Mutating a nanobody against uridine kinase

The target is uridine kinase from Actinomycetes: MPTSTYDDLLARVRALVTDLARPPVVAIAGHGGAGKSTLALRLAADLGVTEDQVVGTDGLYARTDTERAAMWDLHDWPALVDLLTRVRAEPTPERLAYRYRWYDGSEGDVDEPMPPVVVVEGIRVVRPELMHLVDLAVWIDLDPVAAAVRAKARNLAQGDSEDELALWDTKWVPEGIEYQRLVRPEELADVVVRSEG

The starting binder is a nanobody: QVQLVETGGGLVQAGGSLRLSCVASGGIERLTKMGWFRQAPGKERDFVAGIMIVYGTRYYQDSVKGRFTISRDNAKNTVYLQMNSLKPEDTAVYYCKAQRPFADGGIILSEVWGRGTLVTVSS

The two are predicted to dock like this:
Amino acid sequence: MPTSTYDDLLARVRALVTDLARPPVVAIAGHGGAGKSTLALRLAADLGVTEDQVVGTDGLYARTDTERAAMWDLHDWPALVDLLTRVRAEPTPERLAYRYRWYDGSEGDVDEPMPPVVVVEGIRVVRPELMHLVDLAVWIDLDPVAAAVRAKARNLAQGDSEDELALWDTKWVPEGIEYQRLVRPEELADVVVRSEG
Amino acid sequence: QVQLVETGGGLVQAGGSLRLSCVASGGIERLTKMGWFRQAPGKERDFVAGIMIVYGTRYYQDSVKGRFTISRDNAKNTVYLQMNSLKPEDTAVYYCKAQRPFADGGIILSEVWGRGTLVTVSS
Repeated sequence: MPTSTYDDLLARVRALVTDLARPPVVAIAGHGGAGKSTLALRLAADLGVTEDQVVGTDGLYARTDTERAAMWDLHDWPALVDLLTRVRAEPTPERLAYRYRWYDGSEGDVDEPMPPVVVVEGIRVVRPELMHLVDLAVWIDLDPVAAAVRAKARNLAQGDSEDELALWDTKWVPEGIEYQRLVRPEELADVVVRSEG
Repeated sequence: QVQLVETGGGLVQAGGSLRLSCVASGGIERLTKMGWFRQAPGKERDFVAGIMIVYGTRYYQDSVKGRFTISRDNAKNTVYLQMNSLKPEDTAVYYCKAQRPFADGGIILSEVWGRGTLVTVSS
């Protein structure tokens, strides 16, 4: 499957901004280490979206009182569905507002001006159950093993322990492989981009 | 080792303002999330405000929303808490926390706390 360039992706998002009476919802997915946040921030900068207006699923963790049993248990998908439903409402809300929840149990309100484009990024945001709420789905083309090599190289340079680096091989990579096998995000996405780093 | 140093605490009258600073040093490129917690006498340490270092996403406990603002200066490795319209119930030791979650994995790999700075709001 041919990949799109960044300029082609940006042009498609700008066309949506022109065509829709509301901010388009752009979902960016890719494996851990594939460059999701880099792409999301680049798009945000080019589209007049401030960094604090980007929605990351890292802020939408499910409440859990035990170690999760499946990869789908990590995030509060109903909360994301609620947020995306609200940002698509007519008239467009003035505020991008949602409940942020982090791993350590801290939670609180995000409340920012509504951006001209709602960019949502996360490792699993491209999935069948969300596509009706997404105007453009983007997949970053890098397999989970290759993405993990990049992530481990960065984390090793930052001084991560051997135990921390091993989690890539024992947990995160197997989950990424399972996600890609079950969901086939490269087939669901509207745009596939090459991971440039 | 990452170290966090809070400054800016003190005594202030109700309705007043204070600005707390948290300076991070040592291994700071490992940090992805910073925030403020507070502990009033006889209570548990409670979340106040957080900021993601990569995106700058900010989130606030309900009781401080609209009065407190968290911000960052990545060049100085500093996170600030601007506290306006202070109330006696804001009296607490304020702690800075930094953590490095394992990205995409839902596990906190490491976290560091500062020693705290006392804020006293008199009526």

Residues are numbered sequentially along each chain, without an antibody numbering scheme. The site includes a strand region around target Y100 and W102, a helical patch around E164 and W172, and a niche between S37, L41 and E121, with many acidic side chains nearby. All structures and binding effects here are model predictions, not experimental findings. Each round mutates the baseline, the best design so far.

1. Is the variant with R to N at position 30 and V to F at 54 worth pursuing? No, it is predicted to bind worse. In CDR1, N30 rests against target Q158 as the arginine does. In CDR2, F54 leans on target S37, which the valine only grazes. These contacts do not explain the decline.

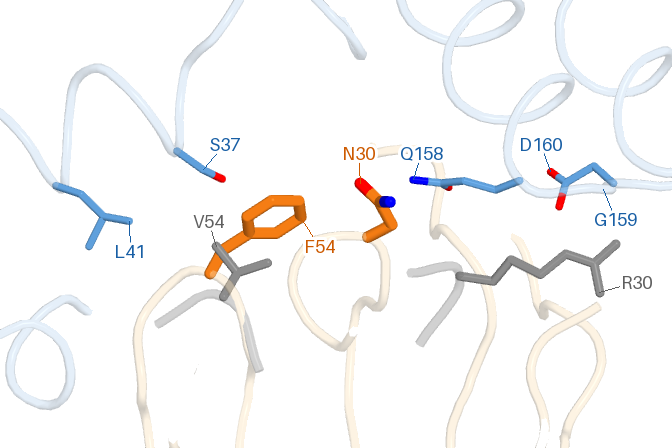
V to F at 54 and R to N at 30 beside target S37, L41 and Q158, with old side chains gray, new ones orange and target residues blue. Dashes in these pictures mark polar contacts in a single prediction; a bond that most other predictions lack is treated as absent in the text.

2. R to N at position 30, F to L at 102 and I to P at 107: good idea or bad? Bad; predicted binding drops. N30 adds a backbone hydrogen bond to target Q158. In CDR3, L102 loses the phenylalanine's faint touch on target N155 and W172, while P107 trades target W172 for Y103. Binder Y59 also lets go of target S106, so several losses may contribute.

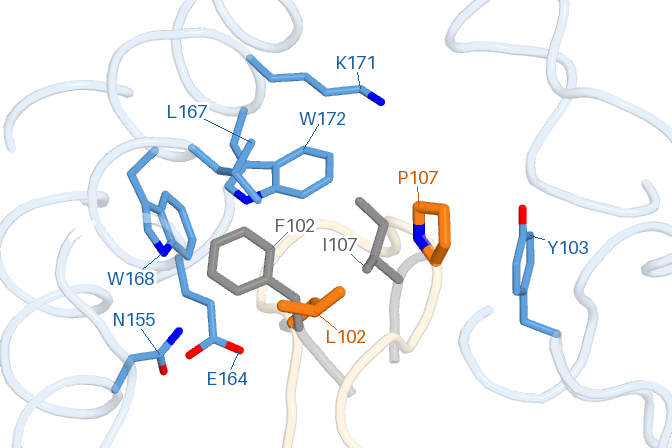
F to L at 102 and I to P at 107, with target Y103, N155 and W172.

3. Which direction does predicted binding move with K to G at position 33, P to Y at 101 and I to G at 107? Upward, making this the baseline. G33 gives up the lysine's contact with target W102, but Y101 lies against target W102 and Y103, where the proline has no lasting contact. G107 exchanges contact with target W172 for a backbone hydrogen bond to Y103, and binder F102 settles against target D160 and E164. CDR3 may fit better overall, though no mutation is isolated.

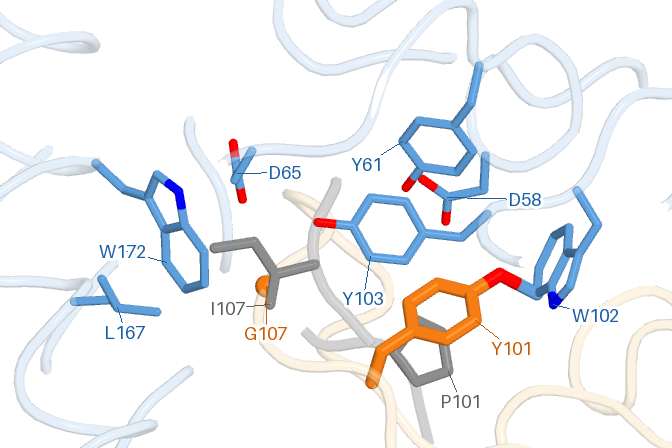
I to G at 107 and P to Y at 101, with target W102, Y103 and W172.

4. Would you keep or drop G to F at position 106 with E to L at 111? Drop it; predicted binding suffers greatly. F106 reaches target I123 and W172, and L111 removes an acid near target D104. Both sound helpful, but binder G107 loses its hydrogen bond and I108 leaves target E164. Perhaps the ring displaces a loop that needs glycine's small size.

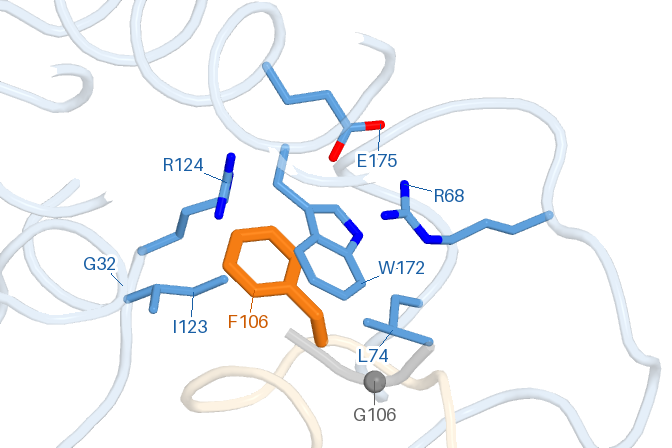
G to F at 106, with target I123 and W172.

5. Would G to S at position 56 and R to K at 58 compromise the hold? Unlikely; it is predicted to tighten, and both carry forward. S56 meets target E51, whereas the glycine only brushes D52. K58 preserves the salt bridges to target D52 and E112. Binder R72 loses its bridge to E51 and G107 its hydrogen bond, so the contacts explain the gain only partly.

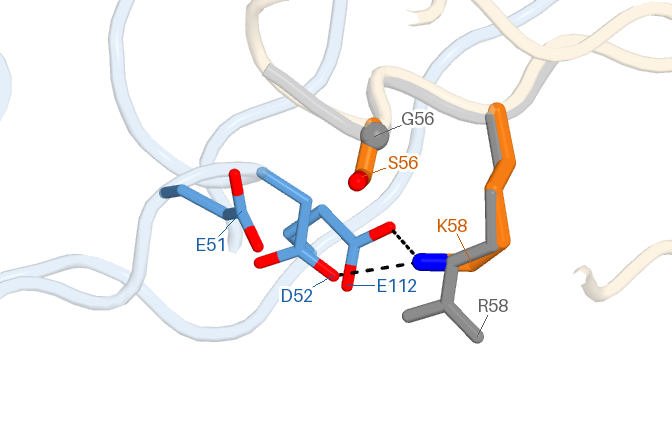
R to K at 58 and G to S at 56, with target E51, D52 and E112.

6. Is Y to G at position 59 with F to W at 102 worth pursuing? No, modelled binding is far worse. Binder Y59 spreads across target Y100, W102, E107 and G108, a surface glycine cannot cover, and neighboring binder S56 and T57 lose contacts too. The new tryptophan meets target N155 and W168 instead of D160, E164 and W172. Either disturbance could be costly.

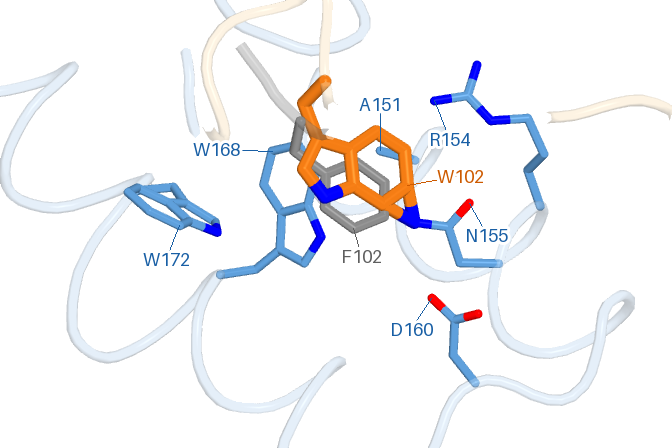
F to W at 102, with target N155, D160, W168 and W172, the old binder laid onto the new pose.

7. Y to W at position 55 and G to R at 106: good idea or bad? Bad; predicted binding falls sharply, and no reliable placement emerges. Binder Y55 nestles among target S37, A40, L41 and V54 and hydrogen bonds to E121. Tryptophan is larger and lacks that hydroxyl, while arginine adds bulk and charge where glycine skims target W172. Either may fit poorly.

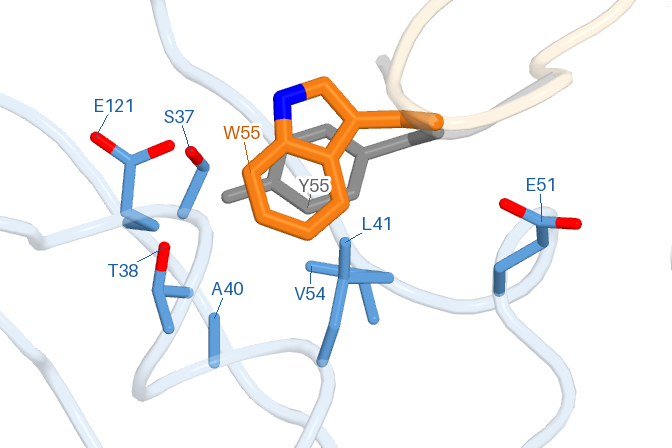
Y to W at 55, with target S37, L41 and E121, the variant laid onto the earlier design's pose.

8. Where does predicted binding go with E to G at position 29, Y to I at 55 and D to Q at 104? Steeply downward, again without a trustworthy arrangement. In the baseline, binder E29 only grazes target Q158, and binder D104 touches target I123. Isoleucine offers neither Y55's ring nor its hydroxyl, making position 55 a plausible but unproven cause.

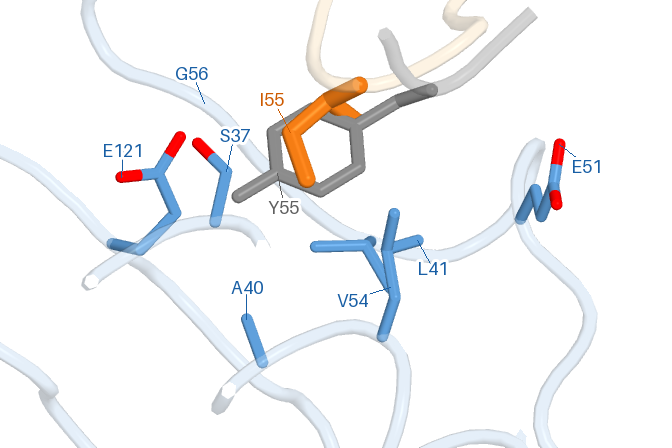
Y to I at 55, with target S37, L41, V54 and E121.

9. Would you keep R to G at position 30, Y to H at 59 and F to I at 102? Drop them; predicted binding is much weaker. G30 loses the arginine's hydrogen bond to the backbone of target Q158. H59 hydrogen bonds to target W102 but no longer reaches E107, and I102 retains target W172 and adds W168 while leaving D160 and E164. These smaller side chains may cover the site less well.

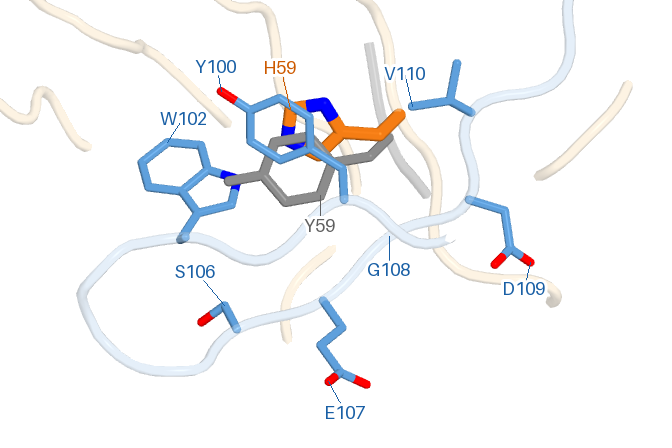
Y to H at 59, with target Y100, W102, E107 and G108.

10. Would E to T at position 29, Y to T at 101 and A to R at 103 loosen the hold? Unlikely; it is predicted to stay about the same, so the baseline stands. Position 29 remains marginal. T101 loses the tyrosine's contacts with target Y61 and Y103, and R103 brings positive charge near target R154. Binder D104 gains a salt bridge to target K36 but also approaches D58 and E121. The contacts leave the steady result unexplained.

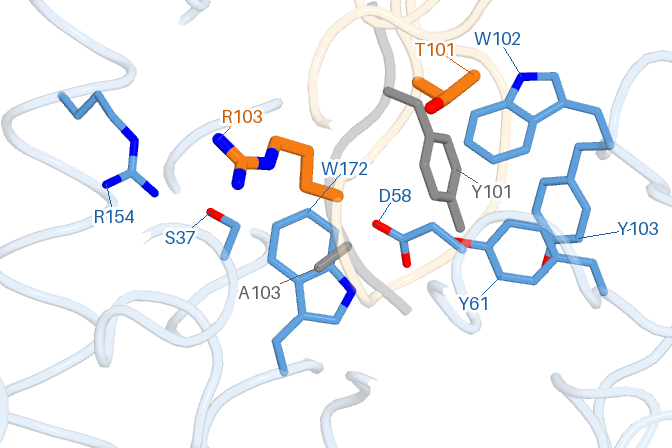
Y to T at 101 and A to R at 103, with target Y61, Y103 and R154.

11. Is V to Y at position 54, F to M at 102 and G to V at 107 worth pursuing? No, it is predicted to bind worse. Y54 remains peripheral. M102 adds target L165 and W168 but leaves D160, and V107 presses on target L167 and W172, which the glycine only skims. Binder Y55 loses target A40. Extra hydrophobic contact does not guarantee a better fit.

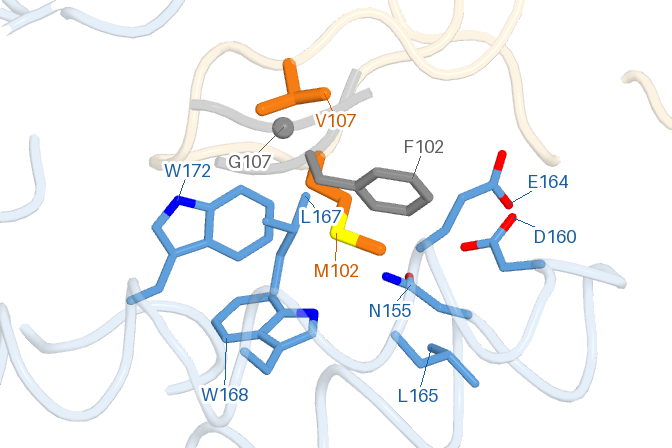
F to M at 102 and G to V at 107, with target L165, L167, W168 and W172.

12. M to K at position 52 and G to Y at 105: good idea or bad? Good; predicted affinity rises, giving a new baseline. K52 keeps target Y100 and trades W102 for a salt bridge to D58. Where glycine makes little contact, Y105 fits against target G32, I123, W168 and W172 and hydrogen bonds to G32's backbone. Binder R100 and Y101 also gain polar links to target E164 and D58, respectively. Charge pairing and aromatic burial may both help.

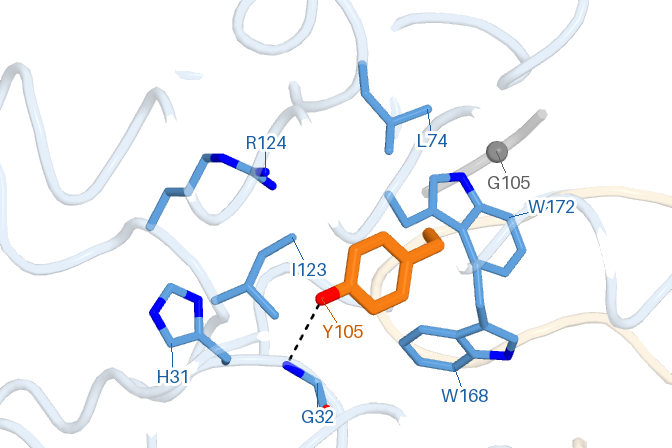
G to Y at 105, with target G32, I123, W168 and W172, the old binder laid onto the new pose.

13. Which way does predicted binding move with G to S at position 33 and S to T at 56? Nowhere much, so neither is adopted. S33 makes fuller contact with target W102, and T56 preserves the serine's hydrogen bond to target E51. Binder K52 loses its salt bridge and CDR1 rearranges its hydrogen bonds, so gains and losses may cancel.

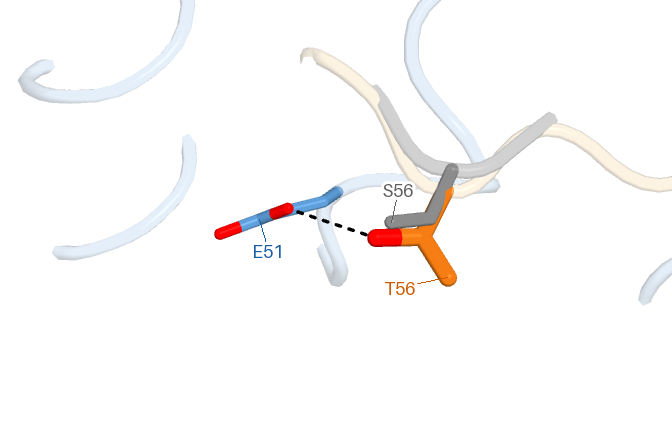
S to T at 56, with target E51.

14. Would you keep G to P at position 33 with G to V at 107? Drop it; predicted binding suffers. P33 meets target W102, but binder Y59 and Q99 stop lying against that ring, although Q99 now hydrogen bonds to it. V107 gains target W172 and loses the backbone hydrogen bond to Y103. These exchanges may be unfavorable overall.

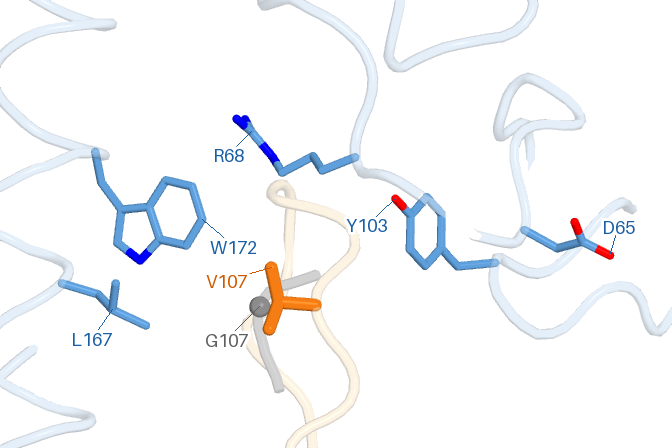
G to V at 107, with target Y103 and W172.

15. Would G to P at position 33, Y to T at 101 and G to V at 107 compromise the hold? Unlikely; predicted binding roughly matches the baseline, which stays. P33 and V107 behave as before. T101 touches target W102 but loses the tyrosine's hydrogen bonds and its contacts with target D58, Y61 and Y103. Threonine is the only difference from round 14, so it appears to help in this setting, for reasons the contacts do not reveal.

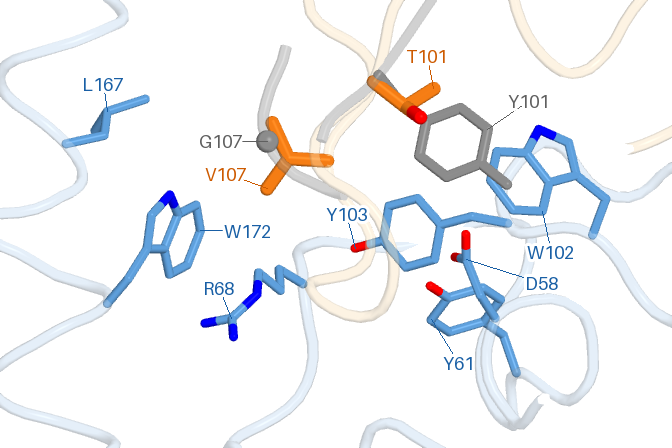
Y to T at 101 and G to V at 107, with target D58, W102, Y103 and W172.

16. Is Y to R at position 59 with I to R at 108 worth pursuing? No, predicted binding is far worse, with no dependable docking. Binder Y59 covers the target's strand region and hydrogen bonds to S106, while I108 rests against target E164. Arginine might seem suited to the nearby acids, but probably cannot reproduce those shapes.

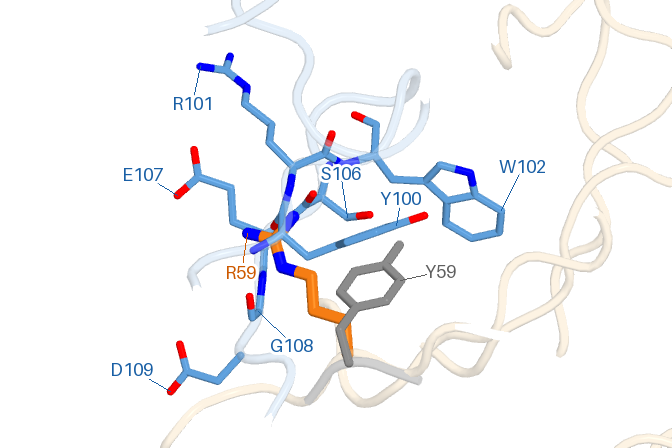
Y to R at 59, with target Y100, W102, S106 and E107, the variant laid onto the earlier design's pose.

The best design comes from round 12 and carries the mutations of rounds 3 and 5 too. It has a confidently modelled interface and is predicted to bind far better than the start.

Its sequence is: QVQLVETGGGLVQAGGSLRLSCVASGGIERLTGMGWFRQAPGKERDFVAGIKIVYSTKYYQDSVKGRFTISRDNAKNTVYLQMNSLKPEDTAVYYCKAQRYFADYGGILSEVWGRGTLVTVSS

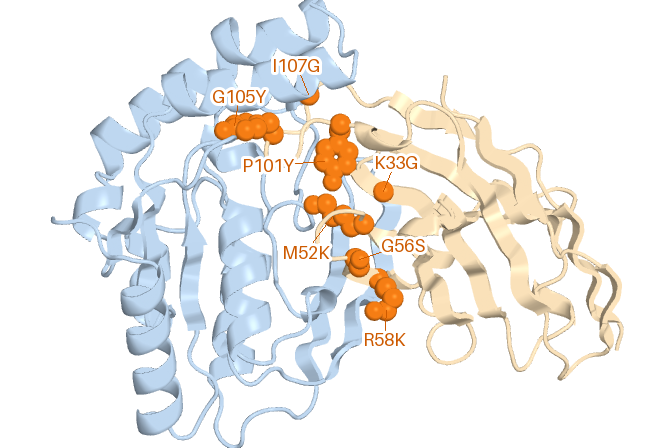
The final complex, with the target pale blue, the binder pale orange and side chains that differ from the start as orange spheres.

So what does this target want? The predictions favor tyrosines at binder positions 55 and 59, one reaching target E121 and the other covering Y100 and W102. In CDR3, they favor F102 and Y105 around target W172. Positive side chains at binder 52, 58, 65 and 100 pair with target acids, and a small hydroxyl side chain at 56 suits target E51. Binder 101 can accept tyrosine or threonine.

The predictions discourage replacing binder Y55, Y59 or F102, shortening R30, or putting bulk at G106. Every such variant fares worse, although each carries other mutations, so these cautions remain inferences. The favored designs add contacts while leaving the existing aromatic anchors in place.